The target is a translation initiation factor from the FCB group of bacteria, possibly just one domain of it.

Target sequence: MSKRQSTGEGWSLTTEDFEEPDDEVVSRPPEDQHIRIRKEKRKKGKVVTIVGDVILAKPDMKDLARALRDALGVGGTAREEFIELQGDCQDRARAWLEKNGWRLR

Starting nanobody, numbered sequentially like the target: QVQLQESGGGLVQAGGSLRLSCVASGRTFRTDYMVWFRQAPGKERKFVAAIRYGRTNYAESVKGRFTISRDNAKNTVHLQMNSLKPEDTAVYYCHSFNIFTGKSYWGKGTQVTVSS

Backbone model:
Amino acid sequence: MSKRQSTGEGWSLTTEDFEEPDDEVVSRPPEDQHIRIRKEKRKKGKVVTIVGDVILAKPDMKDLARALRDALGVGGTAREEFIELQGDCQDRARAWLEKNGWRLR
Amino acid sequence: QVQLQESGGGLVQAGGSLRLSCVASGRTFRTDYMVWFRQAPGKERKFVAAIRYGRTNYAESVKGRFTISRDNAKNTVHLQMNSLKPEDTAVYYCHSFNIFTGKSYWGKGTQVTVSS
């Protein structure tokens, strides 16, 4: 069927087709992600930027969060399924991710 | 220019062993994920094993039987396959991706056939 390199079809993560333990995440390539970026309001009028729907193992999530913090000059932290960045940096985060081969929604 | 070349496939009886290799050329893959996939006839390509640095992950169906390893000096990733079963019959593909640059590559595949 598909013989293309770097396709999303070669990297299926559905639970029915994926034989990984439920508590173990295998990182998907940047081009097979469907990252969603949003803003969230927090207490005291503060906002954060959520880089969500990221499918990466925890160490790789930390690596990506560090890359984003360094590139954008903001604070942030890696969570289990998303990265939280301080402030409203949606446009900058989107630009950096797209420049570096990440697929977004 | 950048290439991933698999080798080590072949025909083997059930219970036997094979060792696959994937040699990368054109650049070093030190920070990449290196992954093995397999595709049986008429089936979807499925994840087998992955390695990044010293971290490894395995599909449940191969845990305890297959071992992924890497040799950074030779820019090579191996898949040691023990206790092979007929259901392990597939074309095995080497894949790499880099979470910082978004670049990824596939090899052409190597056939593994396990007879009963």

All structures and outcomes here are computed predictions, and none comes from a laboratory measurement.

What happens when the binder's Gly102 changes to Ala? This CDR3 glycine makes a backbone-to-backbone hydrogen bond with the target's Asn100. Computed binding goes down, and the starting sequence remains the working design. The mutant has no reliable pose to inspect, but the added methyl group may be hard to accommodate as this loop currently sits.

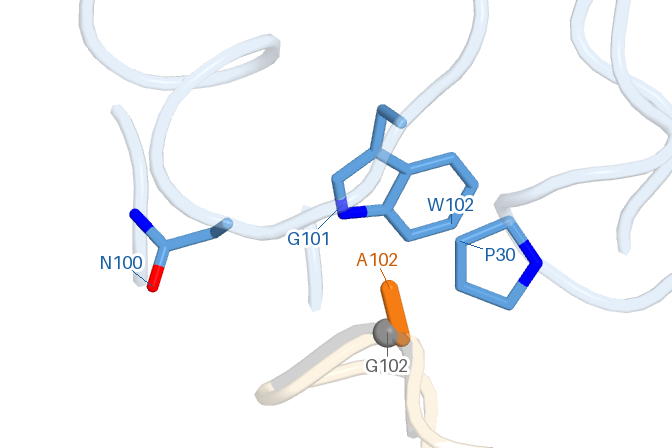
Gly102 to Ala is overlaid on the earlier pose, with the old residue gray, the new one orange, and target Pro30, Asn100, Gly101 and Trp102 blue. In every panel, a dashed line is a polar contact in that particular model; the text counts only contacts that most of the models share.

How does Ser104 to Asp fare? The serine, also in CDR3, hydrogen-bonds to Glu31 in a target helix. The predicted effect is negative, and the mutation is dropped. The docking becomes uncertain, plausibly because a hydroxyl that can donate a hydrogen bond gives way to a carboxylate that repels the glutamate.

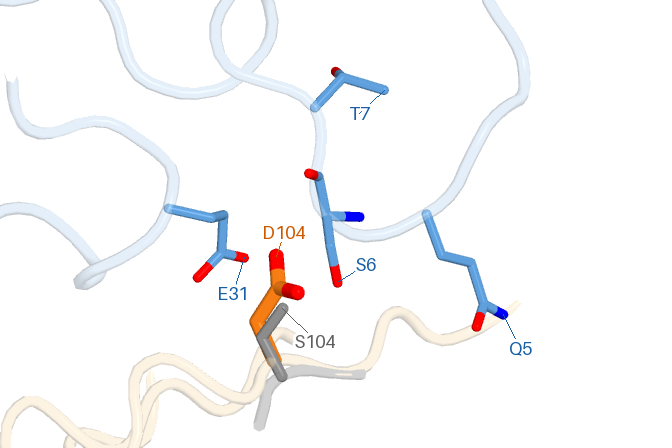
Ser104 to Asp is overlaid on the earlier pose, with target Gln5, Ser6, Thr7 and Glu31.

What follows from Arg52 to Tyr together with Arg55 to His, both in CDR2? Arg52 forms salt bridges with the target's Asp60 and Asp63, while Arg55 pairs with Asp60 and rests against Pro59. The mutant ranks far lower and cannot be placed reliably. Neither replacement carries a dependable positive charge, so this acidic helix probably loses its partners, though each mutation's share is unknown.

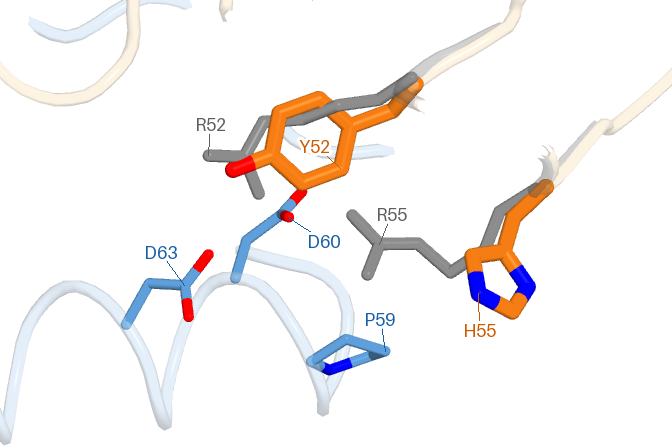
Arg52 to Tyr and Arg55 to His are overlaid on the earlier pose, with target Pro59, Asp60 and Asp63.

What does Thr101 to Val do? This CDR3 threonine only grazes the target's Asn100 and Gly101. The modelled interface improves, and the mutant becomes the working design. Valine itself just brushes Asn100, but the pose shifts and the binder's Arg52 now lies against target Asp60. Trading a hydroxyl for a methyl keeps the branched shape, so the benefit may come indirectly, through how the loop settles.

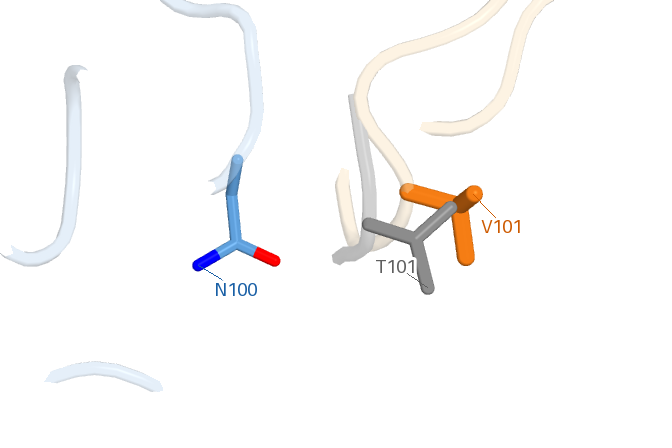
Thr101 to Val is shown beside target Asn100.

How about Tyr105 to Val, at a CDR3 position with no lasting contact to the target? Computed binding goes down sharply, leaving no trustworthy pose, and the tyrosine stays. Target contacts do not explain this result. The ring may support the nanobody's own loop structure.

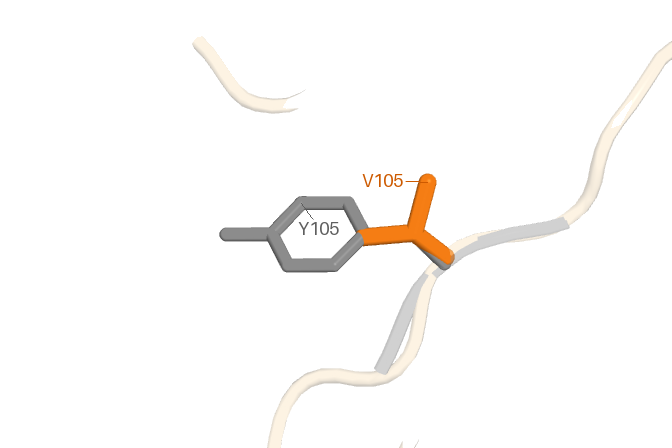
Tyr105 to Val is overlaid on the earlier pose, with no target residue near enough to draw.

What comes of pairing Ile99 to Arg with Val101 to His? The binder's Ile99 lies against the target's Asp60, Asp63 and Trp102, and its backbone hydrogen-bonds to that tryptophan. Val101 only skims target Asn100. The predicted effect is strongly negative, and no clear binding arrangement emerges. Despite the nearby acids, position 99 may need a compact nonpolar side chain more than a positive charge, although the histidine could also be responsible.

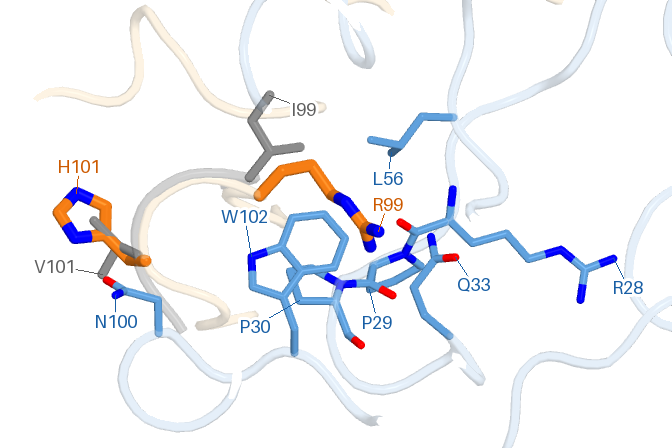
Ile99 to Arg and Val101 to His are overlaid on the earlier pose, with target residues including Pro30, Leu56, Asn100 and Trp102.

And if the binder takes Ile99 to Gln along with Lys103 to Leu? The isoleucine meets target Asp60, Asp63 and Trp102, whereas the lysine has no persistent contact. This mutant ranks far lower, with its placement unresolved. A flexible, polar glutamine may be a poor neighbor for the tryptophan, but its effect cannot be separated from the loss of the lysine.

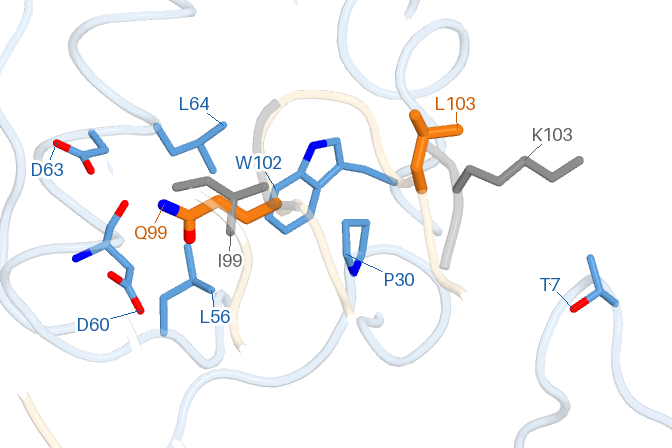
Ile99 to Gln and Lys103 to Leu are overlaid on the earlier pose, with target residues including Asp60, Asp63, Leu64 and Trp102.

What is the effect of Phe29 to Ile with Phe100 to Tyr? Phe29 in CDR1 makes no regular contact, while Phe100 in CDR3 rests on the target's helical Asp63 and Ala67. The modelled interface deteriorates greatly, and both phenylalanines stay.

Ile29 remains clear of the target, and Tyr100 keeps Asp63 but loses Ala67. In the shifted pose, binder Ile99 reaches Leu64, but Tyr33 no longer leans on Asp60. The backbone hydrogen bonds from Ile99 to target Trp102 and from Gly102 to target Asn100 also disappear. The added hydroxyl may suit this partly nonpolar surface poorly, or the CDR1 mutation may disturb the binder internally.

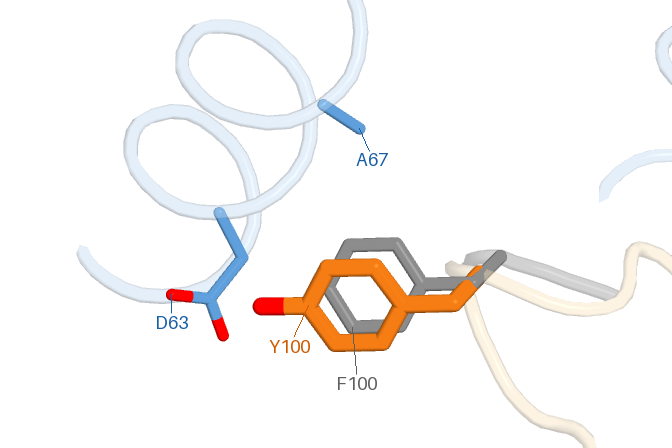
Phe100 to Tyr is shown with target Asp63 and Ala67.

How does the binder respond to Ile99 to Met plus Ser104 to Ala? Ile99 sits against target Asp60, Asp63 and Trp102, and Ser104 hydrogen-bonds to Glu31. Computed binding goes down steeply, and the pose is uncertain. Methionine is nonpolar but lacks isoleucine's branching, and alanine has no hydroxyl to offer Glu31. Either loss could matter.

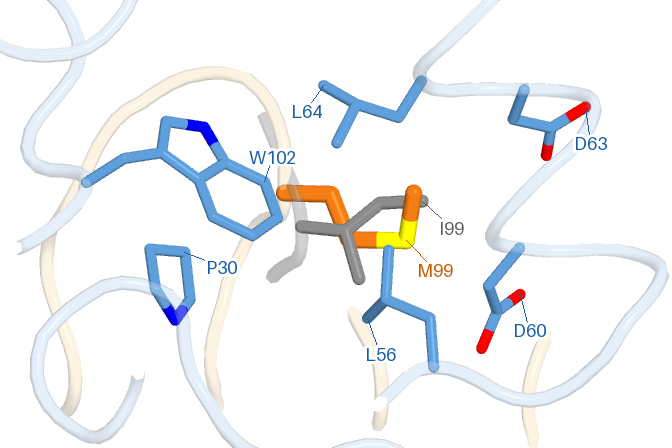
Ile99 to Met is shown with target Pro30, Leu56, Asp60, Asp63, Leu64 and Trp102.

Where do Asn57 to His and Ile99 to Tyr lead? Asn57 in CDR2 touches Val26 in a target loop, and Ile99 still adjoins Asp60, Asp63 and Trp102. The mutant ranks much lower and finds no convincing pose. Tyrosine may be too bulky for position 99, though the histidine's part is unknown. The working design still differs from the start only by Val101.

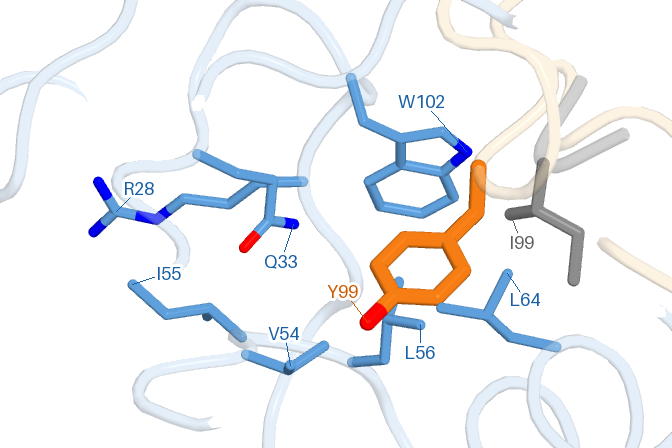
Ile99 to Tyr is overlaid on the earlier pose, with target residues including Arg28, Leu56, Leu64 and Trp102.

What results from Thr28 to Asn combined with Phe100 to Ile? Thr28 in CDR1 has no lasting target contact, and Phe100 lies on target Asp63 and Ala67. The predicted effect is positive, so both mutations enter the working design.

Asn28 makes no regular contact either. Ile100 keeps Asp63 and Ala67, adds the target's Leu64 and Trp96, and hydrogen-bonds through its backbone to Trp102. As the pose shifts, binder Ile99 gives up its own bond to that tryptophan, Arg52 eases off Asp60, and Phe97 leaves Pro30. A branched aliphatic side chain may fit between these helices better than a flat ring, although the isoleucine is not tested alone.

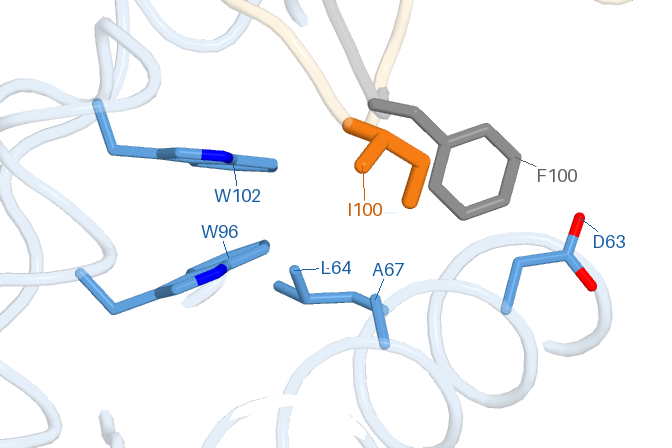
Phe100 to Ile is shown with target Asp63, Leu64, Ala67, Trp96 and Trp102.

What about Asn98 to Gly with Ile99 to Val? In the current pose, the binder's Asn98 grazes target Pro30 and Ile99 rests against Asp60. Computed binding goes up, and the pair is carried forward.

Gly98 lightly touches Pro30 and Trp102, and Val99 keeps the Asp60 contact. The binder moves again, bringing Arg52 back against Asp60. Its Tyr33 gains contact with Val25 but loses a hydrogen bond to Ser27, and its Asn57 trades Val26 for Asp23. Smaller residues may let CDR3 settle more comfortably, with valine preserving the branched, nonpolar character of position 99.

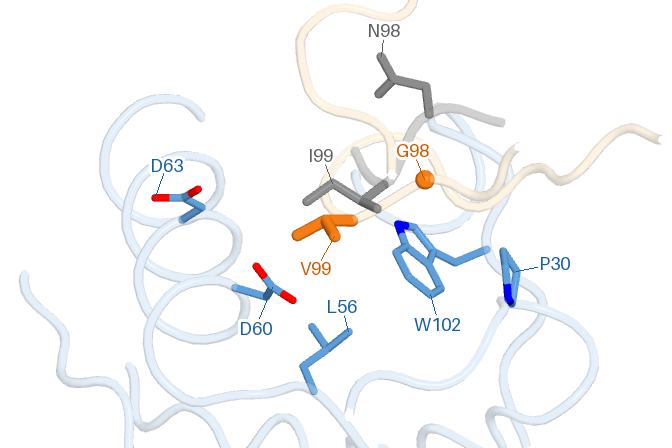
Asn98 to Gly and Ile99 to Val are shown with target Pro30, Leu56, Asp60, Asp63 and Trp102.

What happens with Arg52 to Gly and Val101 to Thr? The arginine lies against target Asp60 and forms salt bridges with it and Asp63, while the valine skims Asn100 and Trp102. The modelled interface deteriorates severely, and no dependable pose remains. Losing the charge pairing is a likely cause, perhaps compounded by undoing the valine mutation that helped earlier.

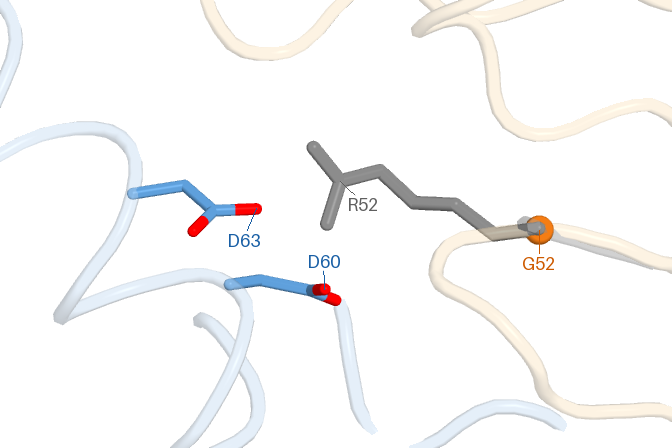
Arg52 to Gly is overlaid on the earlier pose, with target Asp60 and Asp63.

How do Arg52 to Ser and Phe97 to Met fare together? Arg52 engages the target's Asp60 and Asp63, and Phe97 in CDR3 lies along its Ser27, Arg28, Pro29 and Pro30. The mutant ranks far below the working design and cannot be docked with confidence. Serine cannot form salt bridges, and methionine lacks the flat face that aromatic rings offer to prolines, so both contact patches may suffer.

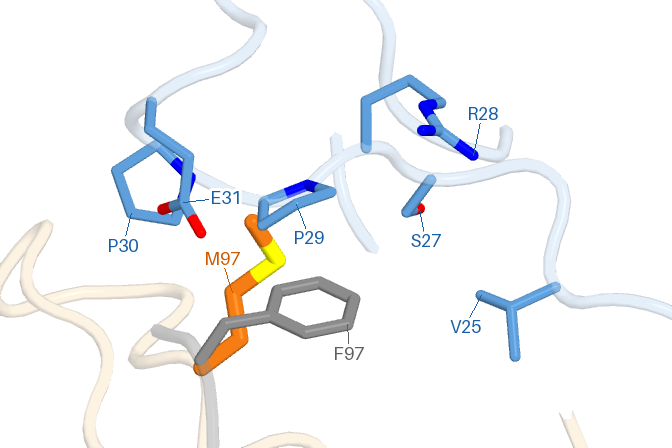
Phe97 to Met is overlaid on the earlier pose, with target Val25, Ser27, Arg28, Pro29, Pro30 and Glu31.

What do Phe97 to Ser and Ser104 to Arg bring? The binder's Phe97 covers the target stretch from Ser27 to Pro30, and its Ser104 bonds to the adjacent Glu31. The predicted effect is heavily negative, and the mutant's position is unclear. Arginine could in principle pair with Glu31, but it may be too long for this site, or unable to make up for the missing ring.

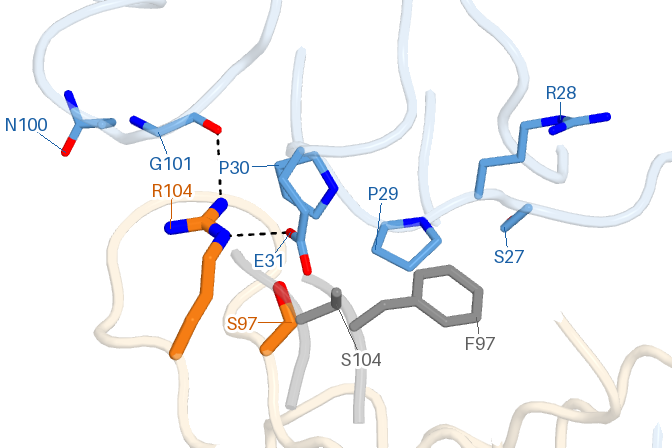
Phe97 to Ser and Ser104 to Arg are shown with target residues including Ser27, Arg28, Pro29, Pro30 and Glu31.

And what of Phe97 to Ala alongside Ile100 to Val? Phe97 spans target Ser27 to Pro30, while Ile100 contacts Asp63 and Ala67 and bonds through its backbone to Trp102. Computed binding goes down a long way, without a credible pose, so both mutations are discarded. Each removes nonpolar surface. The loss of the ring is the larger change and fits the other Phe97 mutants, but valine may also fall short.

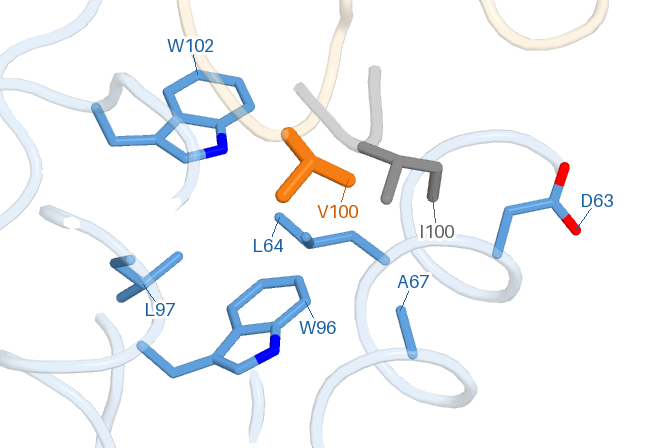
Ile100 to Val is overlaid on the earlier pose, with target Asp63, Leu64, Ala67, Trp96, Leu97 and Trp102.

What does His95 to Met do when joined with Gly102 to Ala? His95, at the base of CDR3, only brushes the target's Pro29 and Glu31, and Gly102 makes its backbone hydrogen bond to target Asn100. The mutant ranks higher and takes over as the working design.

Met95 settles against Pro29. Ala102 keeps the backbone bond and adds contact with the target's Pro30, Gly101 and Trp102. In the adjusted pose, binder Tyr33 regains its hydrogen bond to Ser27 and leaves Val25, while Asn57 lets go of Asp23. The same alanine lowered computed binding in the starting design, so the intervening mutations or Met95 may have made room for it. Alternatively, the methionine may supply the gain.

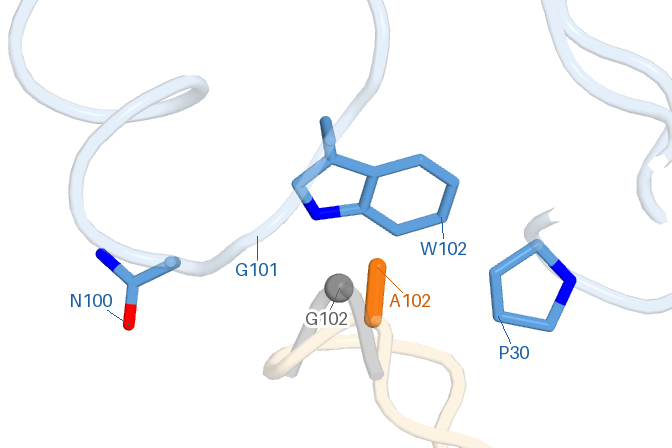
Gly102 to Ala is shown with target Pro30, Asn100, Gly101 and Trp102.

What is the outcome of Gly98 to Pro with Ser104 to Arg? The binder's glycine lightly touches target Pro30, and its serine hydrogen-bonds to Glu31. The modelled interface deteriorates drastically, with no settled pose, and neither mutation is kept. Proline may force an unsuitable backbone shape on CDR3, and arginine may crowd the site that serine fits.

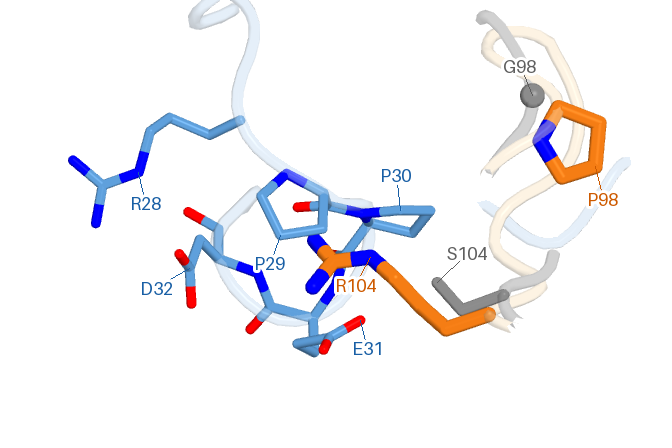
Gly98 to Pro and Ser104 to Arg are overlaid on the earlier pose, with target Arg28, Pro29, Pro30, Glu31 and Asp32.

The best design overall carries Thr28 to Asn, His95 to Met, Asn98 to Gly, Ile99 to Val, Phe100 to Ile, Thr101 to Val and Gly102 to Ala. It ranks far higher than the start, and its interface is predicted with confidence.

Final sequence: QVQLQESGGGLVQAGGSLRLSCVASGRNFRTDYMVWFRQAPGKERKFVAAIRYGRTNYAESVKGRFTISRDNAKNTVHLQMNSLKPEDTAVYYCMSFGVIVAKSYWGKGTQVTVSS

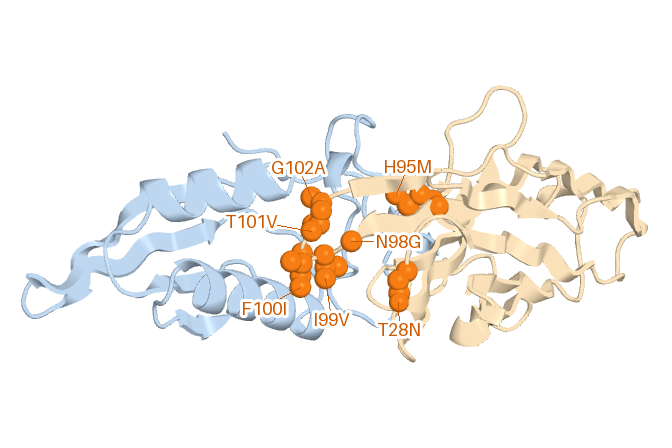
The whole final complex shows the target in pale blue and the binder in pale orange, with side chains that differ from the start as orange spheres.

For this target, the predictions favor positive charge facing the acidic helix. Binder Arg52 pairs with Asp60 and Asp63, and Arg55 with Asp60, while Tyr33 hydrogen-bonds to both Asp60 and Ser27. Along the target's Ser27 to Pro30 stretch, they favor an aromatic ring at binder position 97, with a nonpolar Met95 beside Pro29. A small hydroxyl at position 104 suits the target's Glu31.

The tip of CDR3 does best with compact, largely nonpolar residues: Gly98, Val99, Ile100, Val101 and, in this setting, Ala102. Ile100 reaches the target's Ala67 and Trp96, and the backbones of Ile100 and Ala102 bond to its Trp102 and Asn100, respectively.

The predictions argue against removing Arg52 or Phe97, putting long or bulky side chains at position 99, placing a charge at 104, or trimming Tyr105 to valine despite its lack of target contact. Most of these warnings come from paired mutations, so they are less certain for any one residue than for the combinations tested.